Side-chain swaps in a minibinder for a Nudix hydrolase

The target was a Nudix hydrolase domain-containing protein from Bacilli.

Target sequence: MAATPKPASTVVLMDESSRVYLTKRPTTMRFMGGFHVFPGGAVEKYDAFIENDYVNTNETQLSISLSYYVAAARELFEEVGILLGNKKDGSPVQLPMEKVEKYRKDLLEGEIPFIRVLEQENLYFDPQCLRYFGQIITPEESPIRFDTRFFLAKLPEGQNPEPDQKEIDEAAWIKPEEALAAFQNKEIKLAPPTILTLQAIIDFQKSGILKLSVSKDDLMRLIHLIKNL

Starting binder: MSSFFSSSSSSSLVQYLIDWFKDLFDRYLADELDSELLLRFAESYYDAFANLFDDFDEDDIEYFREELFDYVRDYLRR

All structures and binding outcomes here were computed, and none has been checked by experiment.

The first variant paired Y16N with L52R and was predicted to bind far more weakly than the starting design, which remained the parent. Binder Tyr16, in the first helix, had rested against target Phe31 and Met32, and binder Leu52, in the second, against target Phe183 and Lys189. The variant could not be placed reliably on the target. Losing an aromatic ring and bringing a positive charge near a lysine could both have hurt.

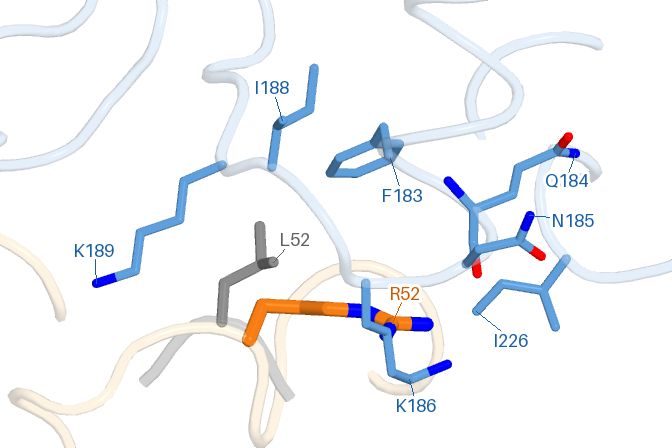
L52R with the variant laid onto the parent's pose, near target Phe183, Lys186 and Lys189; old side chains in close-ups are gray, new ones orange and target residues blue. Here and below, any dashes link polar atoms that lie close in one sampled model; a bond that most other predictions lack is treated as absent in the text.

D31E with N51W outperformed the parent in silico, and both swaps were kept. Binder position 31 had no lasting contact with the target either way. In the second helix, Asn51 had reached only target Lys186, whereas Trp51 also covered Phe183, Ile188 and Lys189. A broad indole ring suits such a patch of nonpolar groups and lysine stems, making it the likelier contributor, though it was not tested alone.

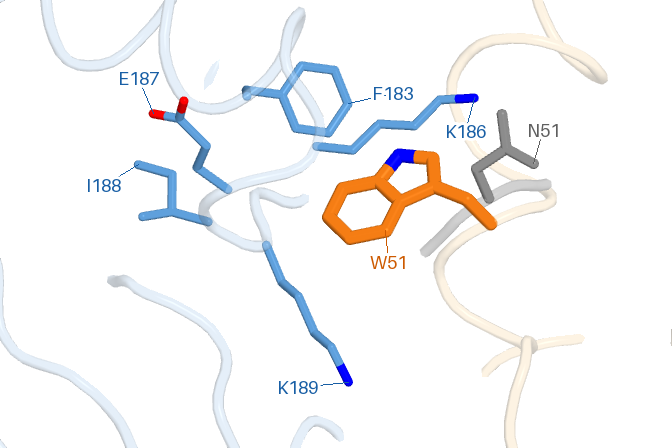
N51W beside target Phe183, Lys186, Ile188 and Lys189.

Y16F and F41L together gave a binder expected to be weaker, and were dropped. Without its hydroxyl, the binder's ring at 16 kept target Phe31 but traded Met32 for Thr138 and Pro193. Leu41, in the binder's second helix, met target Ile223 as Phe41 had. Either the altered ring contacts or the smaller side chain at 41 may have been responsible.

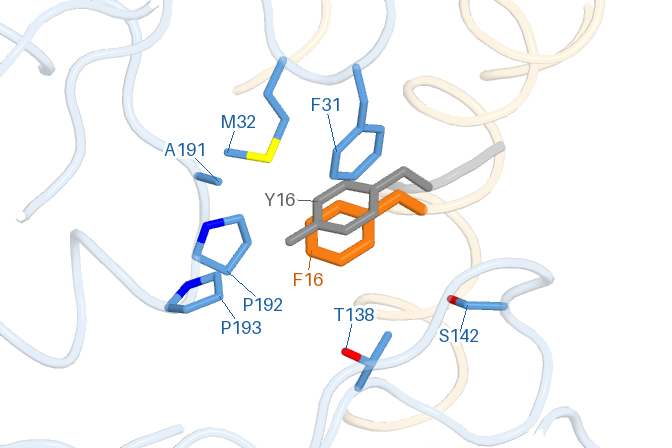
Y16F among target Phe31, Met32, Thr138 and Pro193.

Y28W, in the first helix, underperformed in silico and was set aside. Like the binder's tyrosine, the tryptophan hydrogen-bonded to the backbone of target Val214 and lay against Val214, Ser215 and Leu219. The extra bulk found no new partner, but the contacts did not otherwise explain the decline.

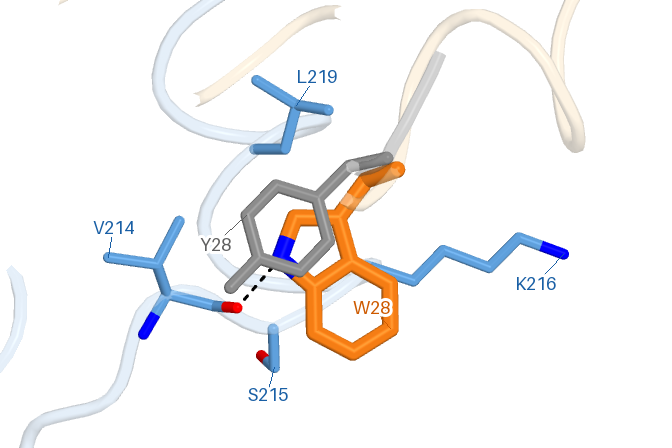
Y28W next to target Val214, Ser215 and Leu219.

A variant carrying F4Y and Y45F was less likely to bind, by the model, so the parent stood. Binder Phe4, in the N-terminal loop, had touched target Ala8, Gly41 and Phe146, while Tyr4 held no consistent contact. At binder position 45, in the second helix, slight contact with target Pro192 and Ile226 gave way to slight contact with Ile223. The whole binder also shifted, and neither swap could be singled out.

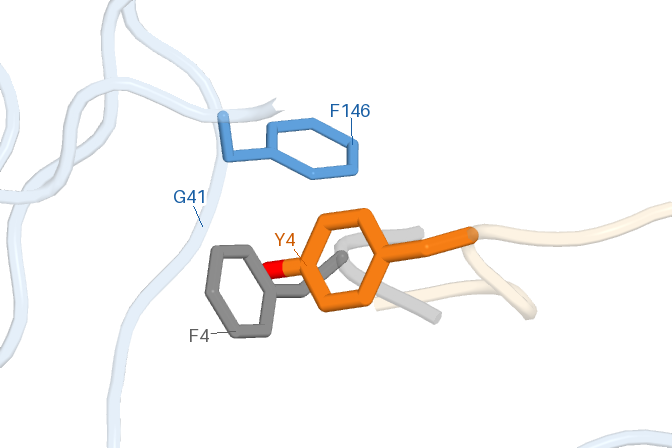
F4Y near target Gly41 and Phe146, with the old binder laid onto the new pose.

With Y28L, the binder was predicted to bind more tightly, and it became the parent. Leu28 gave up the hydrogen bond to target Val214 and kept only Leu219. Elsewhere, binder Tyr16 gained target Ala191, Asp19 gained Glu141 and Leu37 gained Met220, while Leu29 and Glu32 lost their contacts with target Leu219 and Lys216. Taken with Y28W, this suggested that a compact nonpolar side chain let the helices settle better than a large ring did.

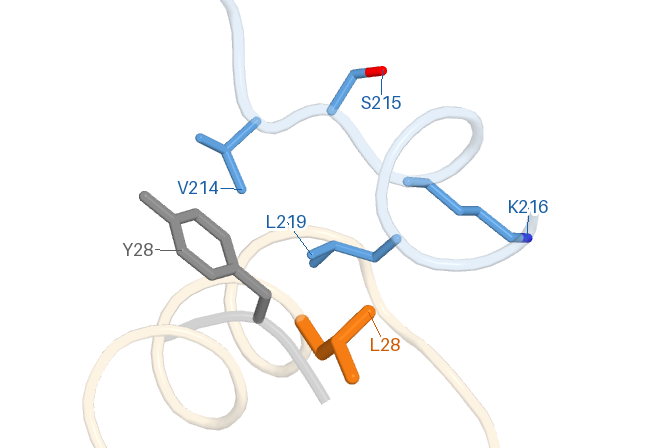
Y28L beside target Val214, Ser215 and Leu219.

Y16W was expected to make a weaker binder and was not retained. The tryptophan preserved the binder tyrosine's contacts with target Phe31, Met32 and Ala191 and added Pro193, while binder Ser9 picked up target Arg30. These additions did not account for the result. Tyrosine's size and hydroxyl may simply have fitted this site best among the residues tried.

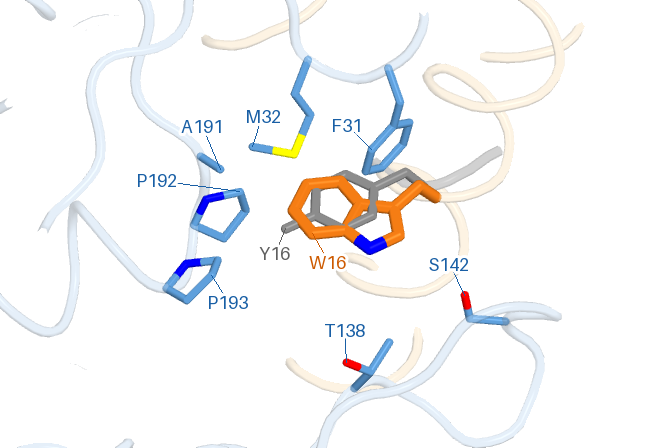
Y16W among target Phe31, Met32, Ala191 and Pro193.

The model rated L13N, in the first helix, less likely to bind, and binder Leu13 stayed. It had leaned on target Phe35, whereas the asparagine turned to Met32 and hydrogen-bonded to its backbone. Binder Tyr16, Leu17 and Ser44 also lost contacts with target Ala191, Pro192 and Ile223, respectively. The new polar bond apparently did not repay the loss of nonpolar contact.

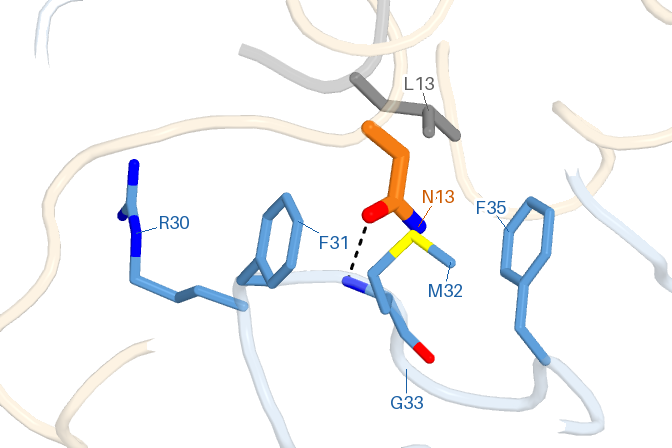
L13N near target Met32 and Phe35.

W20F underperformed by a wide margin in silico and was discarded. From the first helix, binder Trp20 had spanned target Ile136, Pro139, Pro192 and Pro193. Phenylalanine retained the last two and reached Leu196, but let go of Ile136 and Pro139. Proline rings stack well against aromatic faces, and the larger indole was probably needed to bridge both sides of this site.

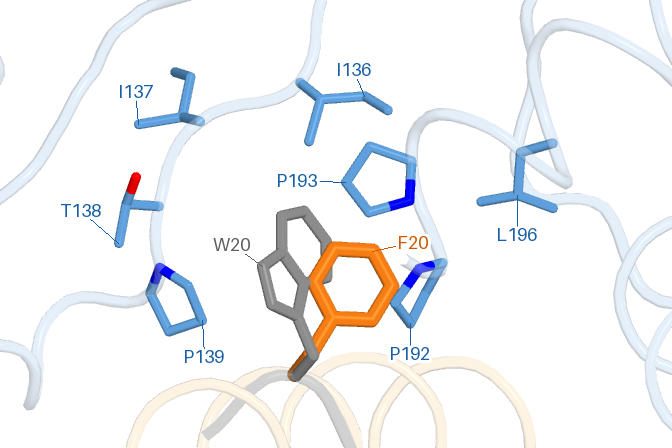
W20F among target Ile136, Pro139, Pro192, Pro193 and Leu196.

D19P yielded what was expected to be a stronger binder and was carried forward. Asp19, in the binder's first helix, had hydrogen-bonded to target Ser142 but sat close to the like charge of Glu141. Proline touched Pro139, Glu141 and Ser142 without that charge. Binder Lys22 formed a salt bridge with target Glu141, Gln15 reached target Pro143, and Glu31 hydrogen-bonded to the backbone of target Lys216. Relief of repulsion plausibly outweighed proline's usual cost in a helix.

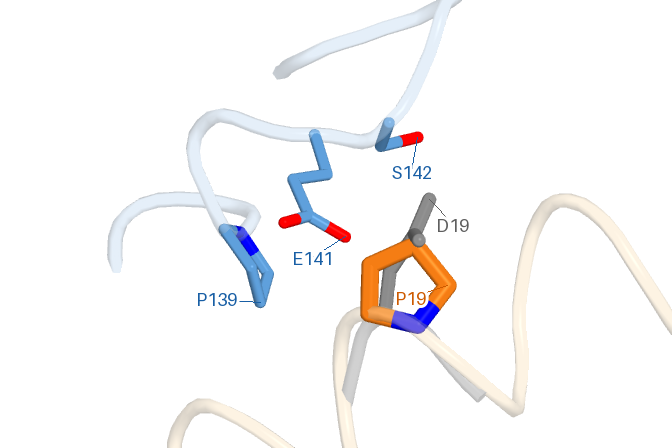
D19P beside target Pro139, Glu141 and Ser142.

For S44K, in the second helix, the prediction was much weaker binding, and the parent was kept. Binder Ser44 had fitted against target Ile223, Ile226 and Lys227. The lysine touched only the two isoleucines, and binder Glu31 lost its hydrogen bond to target Lys216. A long, positive side chain was probably ill suited to a largely nonpolar spot bordered by another lysine.

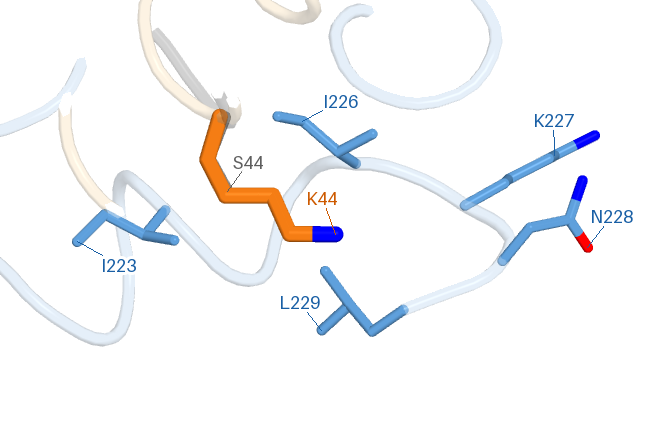
S44K near target Ile223, Ile226 and Lys227.

S44K combined with A48M also underperformed the parent in silico and was dropped. Here binder Lys44 touched target Ile223 and Lys227 but not Ile226, and the Glu31 hydrogen bond was again missing. One turn along the binder helix, Met48 kept alanine's contacts with target Phe183 and Ile226 and added Leu222. The setback was smaller than with S44K alone, so methionine may have compensated in part by filling nonpolar space.

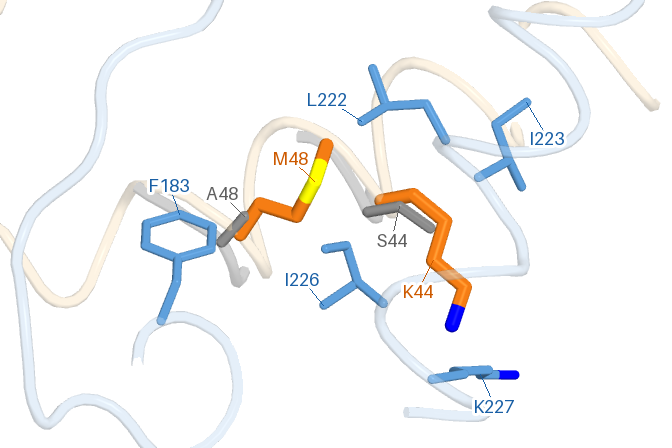
A48M and S44K near target Phe183, Leu222, Ile223, Ile226 and Lys227.

P19G with R27V was more likely to bind, by the model, and this variant became the parent. Binder Gly19 only grazed target Pro139 and Glu141, but left the position uncharged. Further along the first helix, Arg27 had touched target Val214, whereas Val27 nestled among Lys216, Leu219, Met220 and Ile223, a mostly nonpolar face suited to valine. The binder shifted, with Tyr16 gaining target Thr138 and Ser142, Trp20 gaining target Leu196, and a few other contacts lapsing. Removing a helix-straining proline and adding the valine could each have helped.

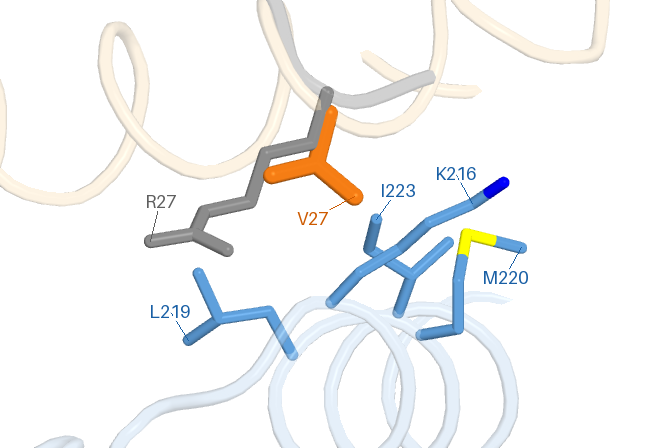
R27V beside target Lys216, Leu219, Met220 and Ile223, with the old binder laid onto the new pose.

V27G and L52I were together predicted to weaken binding, and neither was kept. Binder Gly27 retained just a trace of contact with target Leu219. Binder Ile52 still met target Phe35 and Lys189, but lacked the hydrogen bond that the Leu52 backbone had made to Lys189. A salt bridge between binder Glu31 and target Lys216 also disappeared. Both the emptied valine site and the lost bonds were plausible causes.

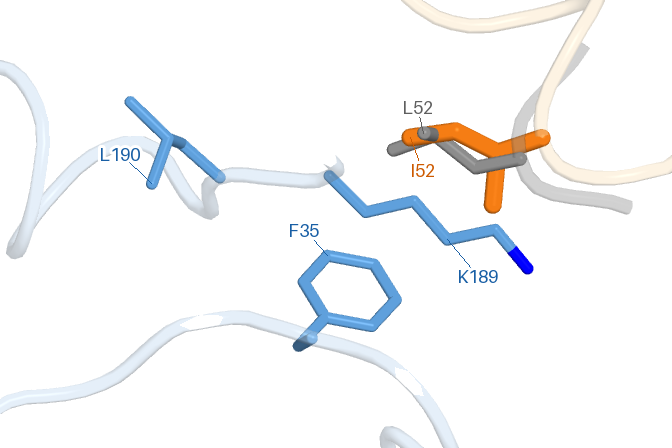
L52I near target Phe35 and Lys189.

M1G performed about the same as the parent in silico and was not adopted. Neither methionine nor glycine at the binder's N-terminus made a persistent contact with the target, consistent with an unchanged outcome.

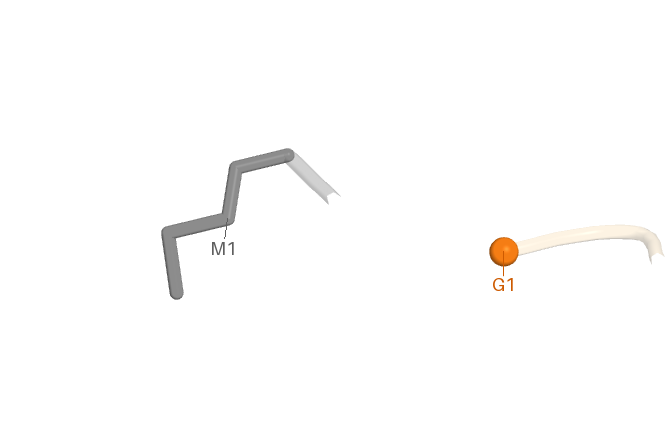
M1G with the old binder laid onto the new pose and no target residue near enough to draw.

Y45V was expected to be a far weaker binder, so Tyr45 remained. In the current pose, the binder's tyrosine lay against target Ile226, which valine scarcely reached. Binder Leu17 and Phe49 both lost target Pro192, and Phe41 lost target Ile226. The spread of these losses suggested that tyrosine also supported its neighbours, a role that a short, branched residue would fill poorly.

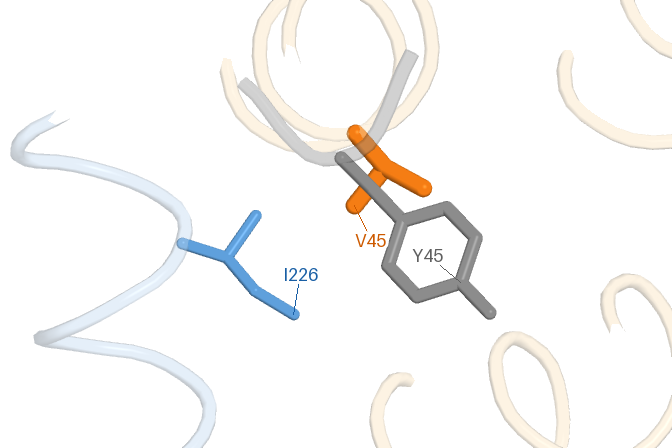
Y45V next to target Ile226.

The L13Y variant was predicted to bind more weakly and was set aside. Binder Leu13 had by then been touching target Phe31 and Phe35, and tyrosine kept Phe31 but exchanged Phe35 for Met32. Asparagine had likewise lost Phe35, which pointed to that contact as leucine's advantage.

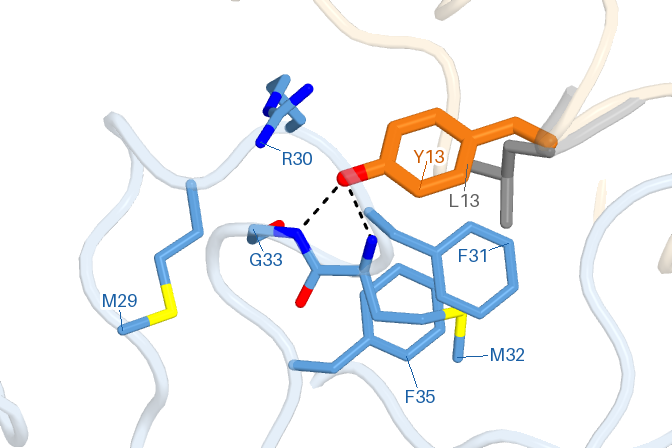
L13Y among target Phe31, Met32 and Phe35.

Q15L left predicted binding essentially unchanged, and the parent was retained. In the binder's first helix, glutamine and leucine both touched only target Pro143, so this contact seemed indifferent to their polarity.

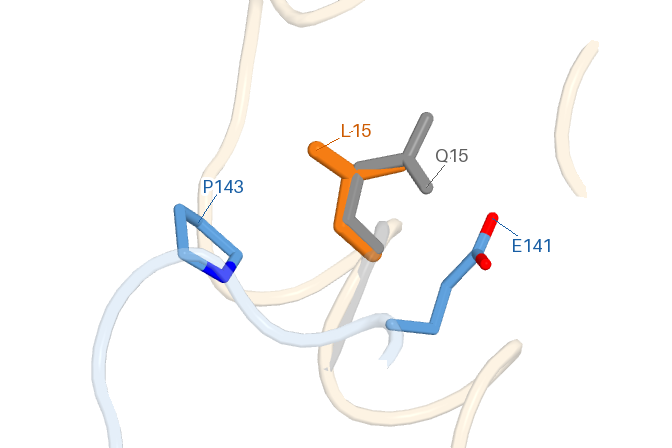
Q15L near target Glu141 and Pro143.

The best design overall was the one reached with P19G and R27V. It differed from the start by D19G, R27V, Y28L, D31E and N51W, had a confidently modelled interface, and was predicted to bind far more tightly.

Final binder: MSSFFSSSSSSSLVQYLIGWFKDLFDVLLAEELDSELLLRFAESYYDAFAWLFDDFDEDDIEYFREELFDYVRDYLRR

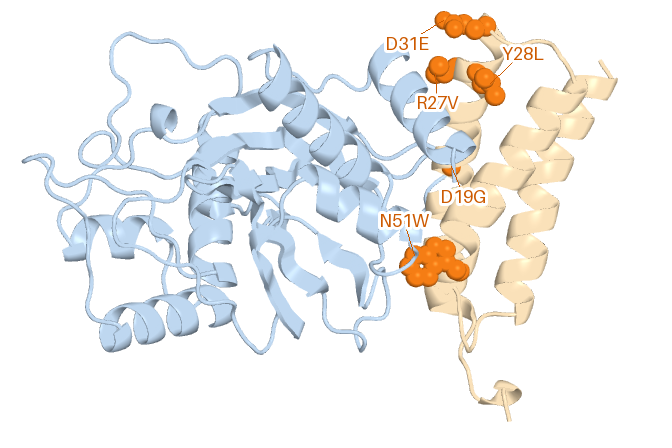
The final complex, with the target pale blue, the binder pale orange and side chains that differ from the start shown as orange spheres.

For this target, the predictions favored two helices presenting well-fitted nonpolar side chains. On the binder's first helix, that meant tryptophan at 20 across target Ile136, Pro139, Pro192 and Pro193, tyrosine at 16 by target Phe31, and leucine at 13 against target Phe35. Compact nonpolar residues at binder positions 27 and 28 suited the target helix bearing Leu219 and Ile223, and an uncharged residue was preferred at 19, near target Glu141.

On the binder's second helix, the predictions favored a small serine at 44 and tyrosine at 45, both by target Ile226. Phe41, Trp51 and Leu52 were also preferred, though only on the evidence of paired swaps, and Phe49 added contacts with target Phe183, Pro192 and Ile195. Complementary charges lined the modelled interface, with binder Lys22, Glu31 and Asp54 meeting target Glu141, Lys216 and Lys189, respectively. Binder positions 1 and 15 tolerated the swaps tried.

The changes to avoid, by the model, were above all shrinking binder Trp20 or Tyr45 and placing lysine at 44. It also disfavored aspartate at 19, tryptophan at 16 or 28, and asparagine or tyrosine at 13.